# A nanobody against a DUF6881 protein

The surface this nanobody covers belongs to a DUF6881 domain-containing protein from Nostocales. It combines strands rich in aromatic side chains with loops that mix acidic, polar and hydrophobic residues.

Target: MLLSKTKFKQYCKWFWDESLGGEYDAWGTSTYFLEIGNNRYPIRQIEVYENGNVLFYDSSHCADNYGMLCDKPIQEEDIQEFEINESEFEQVWNTKIPINR

Starting nanobody: EVQVVESGGGLVQPGGSLRLSCAASGFGFSIADYSIGWYRQAPGNQHERVAIISTRGDTYYPDSVKGRFTISRDNAKNTGYLQMNSLKSEDTAVYYCATTDYFGRRVKESYWGQGTQVTVSS

Computed backbone of the complex, before any changes:
Amino acid sequence: MLLSKTKFKQYCKWFWDESLGGEYDAWGTSTYFLEIGNNRYPIRQIEVYENGNVLFYDSSHCADNYGMLCDKPIQEEDIQEFEINESEFEQVWNTKIPINR
Amino acid sequence: EVQVVESGGGLVQPGGSLRLSCAASGFGFSIADYSIGWYRQAPGNQHERVAIISTRGDTYYPDSVKGRFTISRDNAKNTGYLQMNSLKSEDTAVYYCATTDYFGRRVKESYWGQGTQVTVSS
């Protein structure tokens, strides 16, 4: 329902062409997906690794032994440059199975 | 030049408590923009993160210390803390503090202390 402008949400996708190093070299490269809410803070985060590992973060699971939900605002020019639509984000969120749930 | 210095380590009996401090300094440096993490390493082992606190105050602990260790931060004093209670011999290690600027799991910038020894021995 789009009767009013009640939320400010944008979606971004980032590709990182290097591994995290160390024990994570086996995971390979990664793609990050972000849902960005009020004041440019991420509210959901997906990390998809070349080896197939997937990590999800949100307000109910914001940190673990692997990492954390990004806790700083994303710059507007980065959001604009890397923006994707909601359907691409939601397809990954609803179809991938994370290892950190 | 940014410096991070741990203090508060020492020798303690099993069941005892210690409070570690992580003091950051440097012109213009504020820990408010960084996550603070505590790590430990015993001889012959890989290091283990035992606590992390985000810039927004969210915390995480692994099961090995959950309920016994508490991380906190005082951004006005540029200092982080690790309260360690109910200490066990297995907690014996060098403890390191790091201030890290993360993007997800990626480290954009990190400053580490030189470590403080904690020894739990009867």

All structures and outcomes here come from computation, not experiment. Numbering runs sequentially along each chain, without an antibody scheme. Each round mutates only the binder and is compared with the running best.

## CDR2 and CDR3 across the site

Binder Ser54 rests on target Asp71, binder Asp101 forms a salt bridge with target Lys72, and binder Arg105 reaches target residues including Tyr24, Glu47 and Tyr66. In what direction would serine 54 to tyrosine, aspartate 101 to glutamate and arginine 105 to alanine move binding?

Upward, by prediction, and this becomes the running best. Tyr54 lies against target Ala63, Gly67 and Met68 and hydrogen-bonds to the backbone of Asp64 and Gly67. Glu101 touches target Lys72 without the salt bridge, while Ala105 meets target Tyr66 and bonds through its backbone to target Glu47. The credit cannot be divided from this round alone.

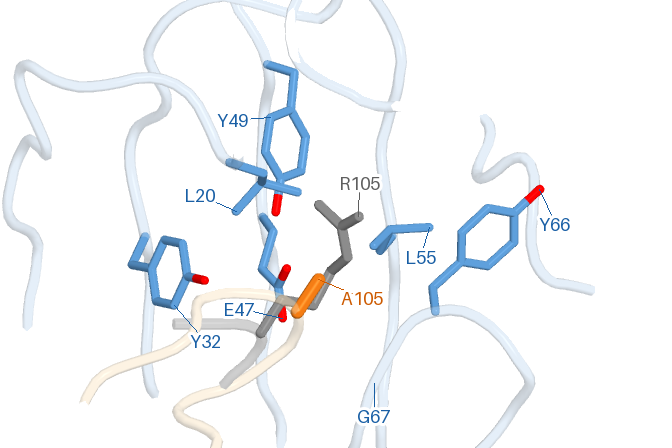
Arginine 105 to alanine, with the old side chain gray, the new one orange, and target residues including Glu47 and Tyr66 blue. In every panel, a dashed line is a polar contact in that particular model; the text follows the consensus of the predictions, so the two can differ.

Should we expect alanine 105 to arginine, beside target Glu47 and Tyr66, to boost binding?

No, expect a steep decline. The model finds no reliable placement for the binder, suggesting that the arrangement adopted with binder Tyr54 and Glu101 cannot accommodate this long, charged side chain.

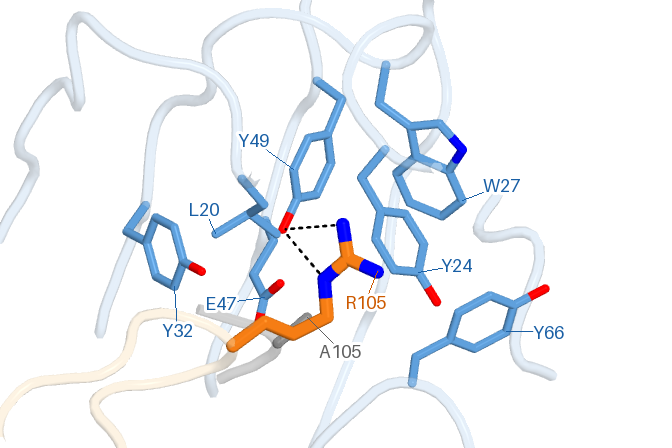
Alanine 105 to arginine, near target Tyr24, Glu47 and Tyr66.

Binder Phe103 sits in a pocket of target Trp14, Trp16, Tyr32, Leu34, Cys70 and Ile74, and binder Arg106 lies on target Trp16 and Leu20. Does a variant combining phenylalanine 103 to leucine, alanine 105 to arginine and arginine 106 to glycine retain less affinity than the running best?

Yes, it is predicted to retain far less. The binder shifts: Leu103 keeps only target Trp16, Arg105 forms a salt bridge with target Asp78, and Gly106 grazes the pocket. The new charge pair apparently cannot repay the lost packing.

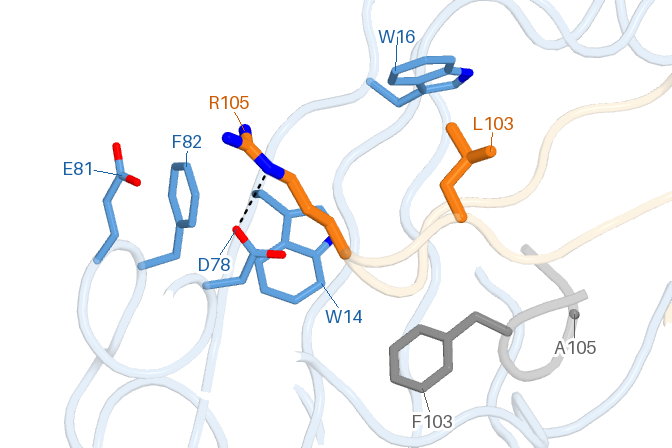
Alanine 105 to arginine and phenylalanine 103 to leucine near target Trp16 and Asp78, with the old binder overlaid on the new pose.

Binder Thr55 hydrogen-bonds to target Asp71, binder Arg56 bonds to the target backbone at Leu69 and Cys70, and binder Asp58 touches target Ala63. Is the combination of threonine 55 to tyrosine, arginine 56 to glutamate and aspartate 58 to valine beneficial, detrimental or neutral?

Strongly detrimental in the model, with no dependable pose. Glutamate near target Asp71 may be repelled, though any of these mutations could be responsible.

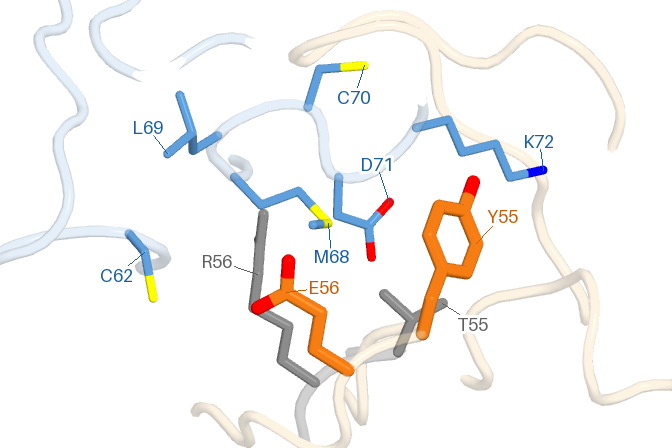
Arginine 56 to glutamate and threonine 55 to tyrosine, near target Leu69, Cys70 and Asp71.

## The aromatic pocket

Which way would phenylalanine 103 to leucine alone, in the pocket around target Trp16 and Tyr32, move binding?

Downward, the prediction says. Leu103 keeps target Trp14, Tyr32 and Cys70 but loses Trp16, Leu34 and Ile74. Although hydrophobic, leucine probably fills the space less completely than a flat ring.

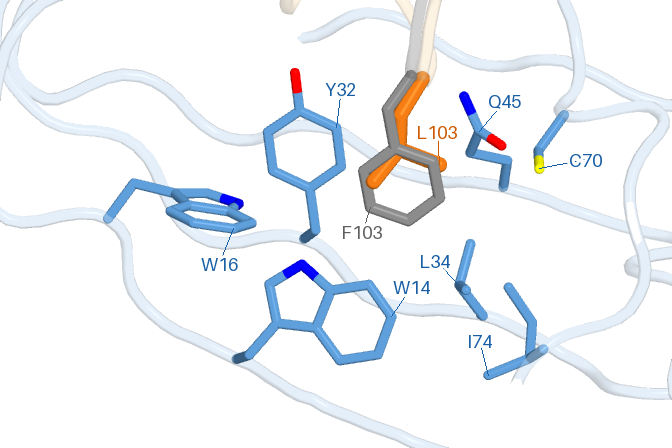
Phenylalanine 103 to leucine, among target Trp14, Trp16, Tyr32 and Leu34.

Should we expect a boost from pairing phenylalanine 103 to leucine with threonine 55 to serine, at the hydrogen bond to target Asp71?

No, expect a large decline, with the binder's placement uncertain. Leucine alone costs less, so threonine's methyl group may help steady CDR2, at least when the pocket is underfilled.

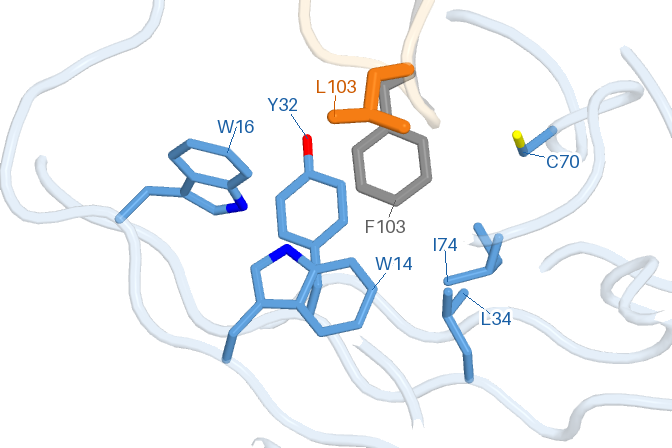
Phenylalanine 103 to leucine, beside target Tyr32, Cys70 and Ile74.

## The target loop around Asp64 and its surroundings

Binder Tyr54 holds this loop, binder Ala105 meets it at target Tyr66, and binder Arg106 covers target Trp16. Does a variant with tyrosine 54 to serine, alanine 105 to arginine and arginine 106 to glycine retain less affinity?

Yes, much less, as computed. No trustworthy pose emerges, perhaps because CDR2 and CDR3 are disturbed together.

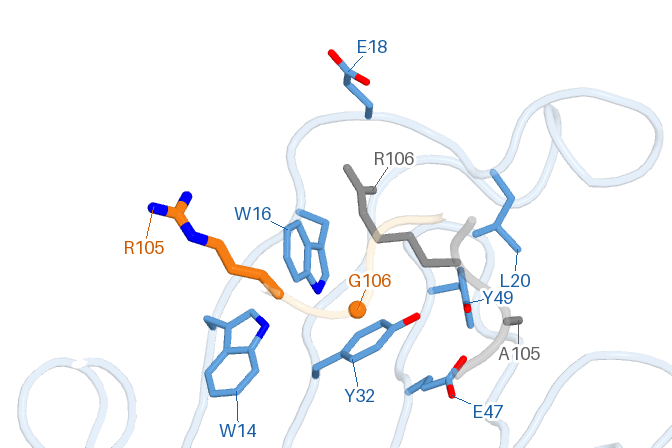
Alanine 105 to arginine and arginine 106 to glycine near target Trp16 and Glu47, with the variant overlaid on the earlier pose.

Binder Tyr60 lies along target Ala63, Asp64 and Asn65, sharing the loop with binder Tyr54. Which word fits tyrosine 54 to serine plus tyrosine 60 to glutamate: beneficial, detrimental or neutral?

Detrimental, by a wide predicted margin. Ser54 returns to target Asp71, and Glu60 touches only target Ala63. Losing both rings and their hydrogen bonds likely loosens the hold on the loop.

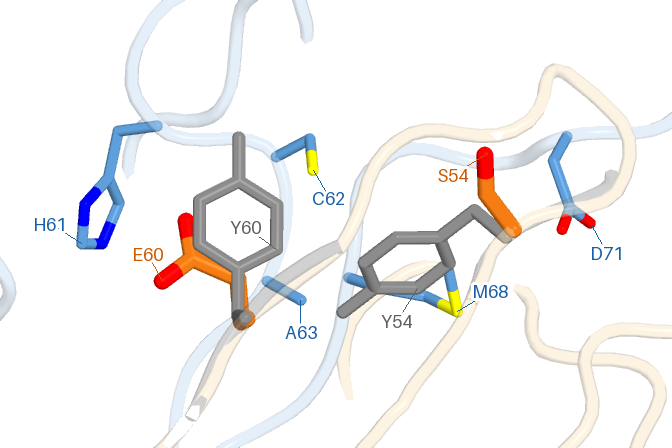
Tyrosine 54 to serine and tyrosine 60 to glutamate near target Ala63 and Asp71, with the old binder overlaid on the new pose.

Binder Tyr61 only brushes target Asn65. In what direction, if any, would tyrosine 61 to valine move binding?

Downward in the model. Val61 makes no lasting target contact, and the contacts do not explain the loss.

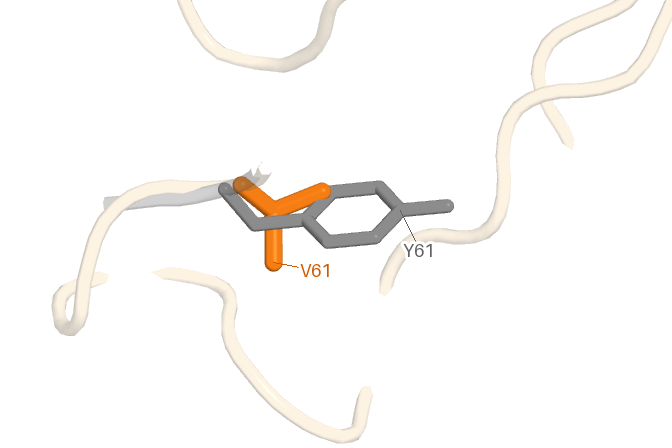
Tyrosine 61 to valine, with the old binder overlaid on the new pose and no target residue close enough to draw.

Binder Gly104 bonds backbone to backbone with target Met68, which binder Tyr54 also touches. Should tyrosine 54 to asparagine with glycine 104 to serine boost binding?

No, expect a sharp decline and no settled pose. Asparagine may be too short to replace the ring, and serine may crowd the backbone pairing, but neither is tested alone.

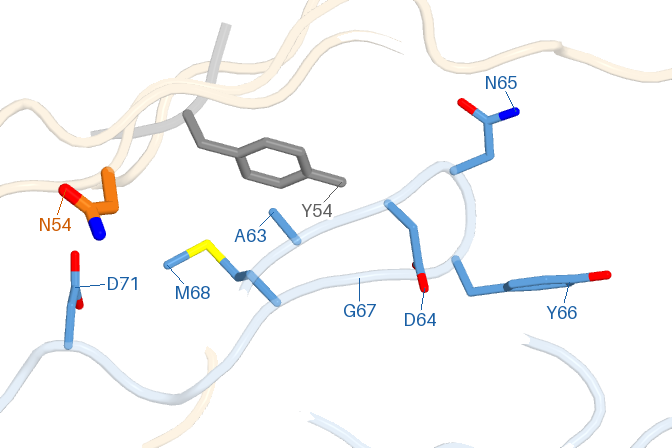
Tyrosine 54 to asparagine, near target Asp64, Gly67 and Met68.

## Around target Trp16

Binder Lys108 has no consistent contact with the target. Does the lysine 108 to leucine variant retain less affinity?

No, it is predicted to hold more, and it becomes the running best. Leu108 only skims target Trp16. A nonpolar neighbor may suit that ring, but so faint a contact explains little.

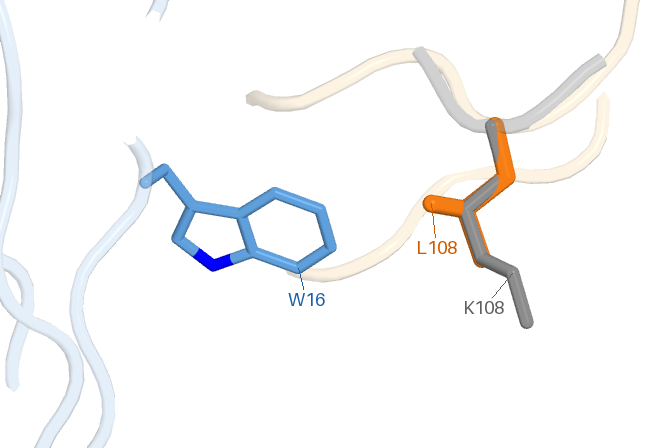
Lysine 108 to leucine, beside target Trp16.

Binder Phe103 fills the pocket, while binder Arg106 covers target Trp16 and Leu20 and bonds to the backbone of Glu18. Are phenylalanine 103 to serine and arginine 106 to serine together beneficial, detrimental or neutral?

Severely detrimental, by prediction. Ser103 hydrogen-bonds to target Gln45 and Ser106 to target Tyr32, but such small polar groups probably cannot replace broad packing on an aromatic surface.

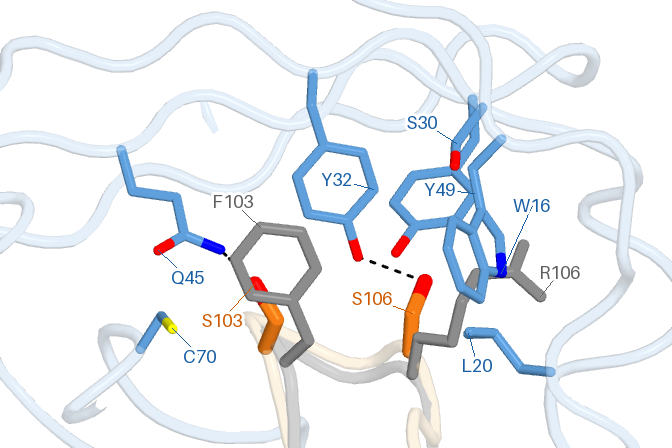
Phenylalanine 103 to serine and arginine 106 to serine, near target Trp16, Tyr32 and Gln45.

## From target Ala63 to Met68

Binder Ser35 grazes target Met68, and binder Tyr60 bonds to the backbone of target Ala63 while lying along the loop. Where would serine 35 to alanine with tyrosine 60 to valine move binding?

Upward, as modelled, and both mutations join the running best. Ala35 has no stable target contact, and Val60 rests on target Asp64 and Asn65. The lost hydrogen bond seems dispensable, but the contacts do not reveal which mutation helps.

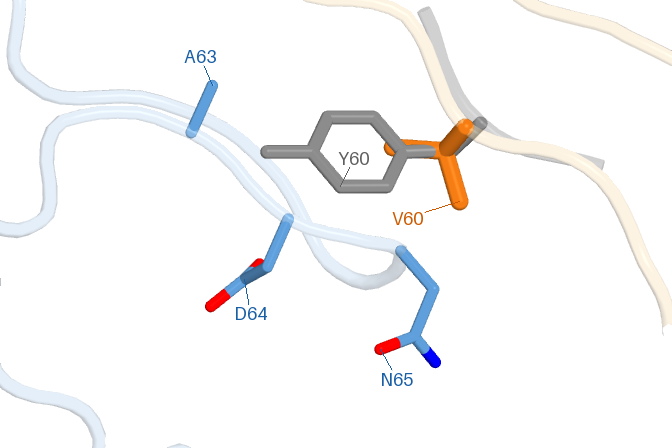
Tyrosine 60 to valine, beside target Ala63, Asp64 and Asn65.

Binder Tyr54 still bonds to the backbone of target Asp64, and binder Arg106 to that of target Glu18. Should we expect a boost from tyrosine 54 to serine with arginine 106 to glycine?

No, expect a major decline. The binder cannot be placed with confidence, plausibly because it loses support on both sides of the site.

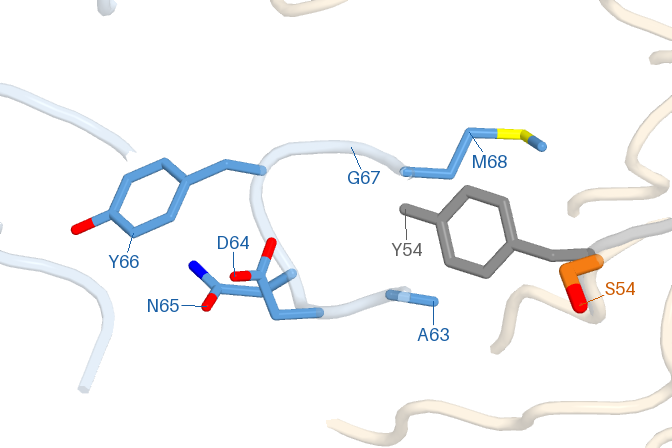
Tyrosine 54 to serine near target Asp64 and Met68, with the variant overlaid on the earlier pose.

Does tyrosine 54 to leucine alone, replacing the ring against target Ala63, Gly67 and Met68, leave less affinity?

Yes, far less in the prediction. Leu54 settles against target Cys62, Met68 and Asp71, without the bond to Asp64. Hydrophobicity alone seems insufficient, and tyrosine's shape and hydroxyl likely matter.

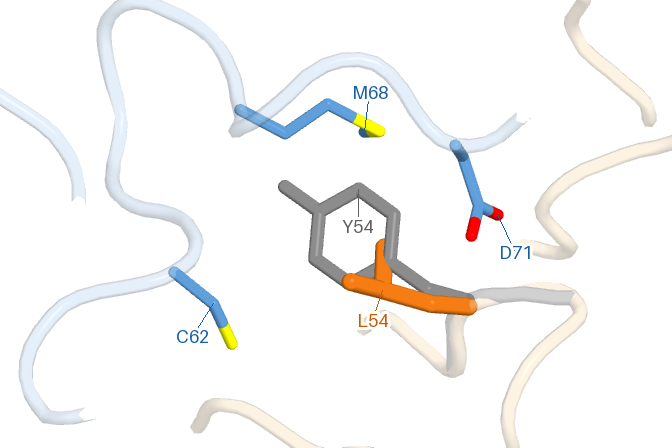
Tyrosine 54 to leucine near target Cys62, Met68 and Asp71, with the old binder overlaid on the new pose.

Is valine 60 to serine, where the binder leans on target Asp64 and Asn65, beneficial, detrimental or neutral?

Detrimental, as computed. Ser60 hardly reaches either residue, suggesting that some nonpolar bulk is useful here.

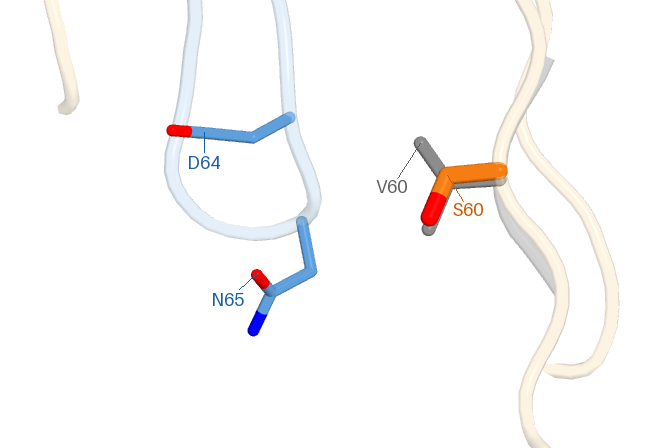
Valine 60 to serine, beside target Asp64 and Asn65.

## The flanks at target Asp71 and Leu20

Binder Thr55 bonds to target Asp71, binder Ala105 touches target Tyr66, and binder Arg106 spans target Trp16 and Leu20. In what direction would threonine 55 to lysine, alanine 105 to methionine and arginine 106 to tryptophan move binding?

Downward, by prediction. Met105 and Trp106 pack broadly around target Leu20, but Lys55 brings its positive charge close to target Lys72, and binder Tyr54 loses its bond to target Asp64. Those costs may outweigh the added packing.

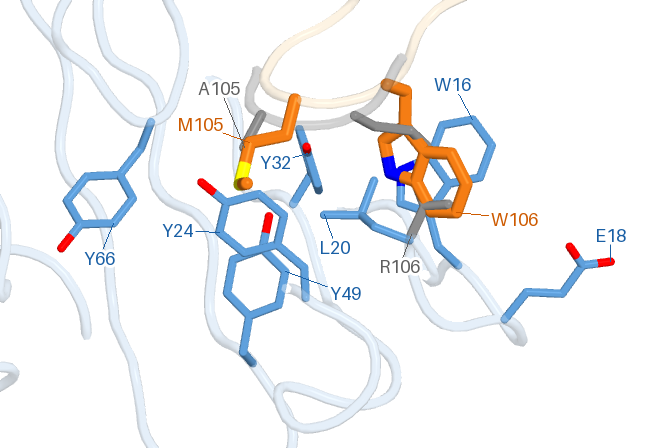
Alanine 105 to methionine and arginine 106 to tryptophan, near target Trp16, Leu20 and Tyr66.

## The whole interface

The overall best carries serine 35 to alanine, serine 54 to tyrosine, tyrosine 60 to valine, aspartate 101 to glutamate, arginine 105 to alanine and lysine 108 to leucine. It is predicted to bind far better than the start, with a confidently modelled interface.

Final nanobody: EVQVVESGGGLVQPGGSLRLSCAASGFGFSIADYAIGWYRQAPGNQHERVAIIYTRGDTVYPDSVKGRFTISRDNAKNTGYLQMNSLKSEDTAVYYCATTEYFGARVLESYWGQGTQVTVSS

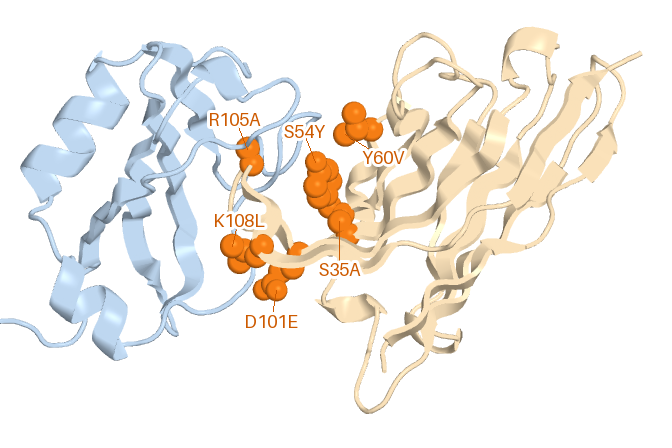
The final complex, with the target pale blue, the binder pale orange and side chains that differ from the start as orange spheres.

The predictions favor two aromatic anchors on the binder: Tyr54, packing against the target's Ala63 to Met68 loop and bonding to its backbone, and Phe103, filling the pocket by target Trp16 and Tyr32. Next to Phe103, they favor the binder's small Gly104 and Ala105, whose backbones bond to the target, and its long Arg106 across target Trp16 and Leu20. Binder Thr55 and Arg56 supply hydrogen bonds around target Asp71, although positions 55, 56, 104 and 106 are changed only in combinations. The predictions also prefer valine to serine at binder position 60, tyrosine to valine at 61, and leucine to lysine at 108.

They disfavor shrinking either anchor, restoring binder Arg105 alongside Tyr54 and Glu101, and, more tentatively, placing like charges beside target Asp71 or Lys72.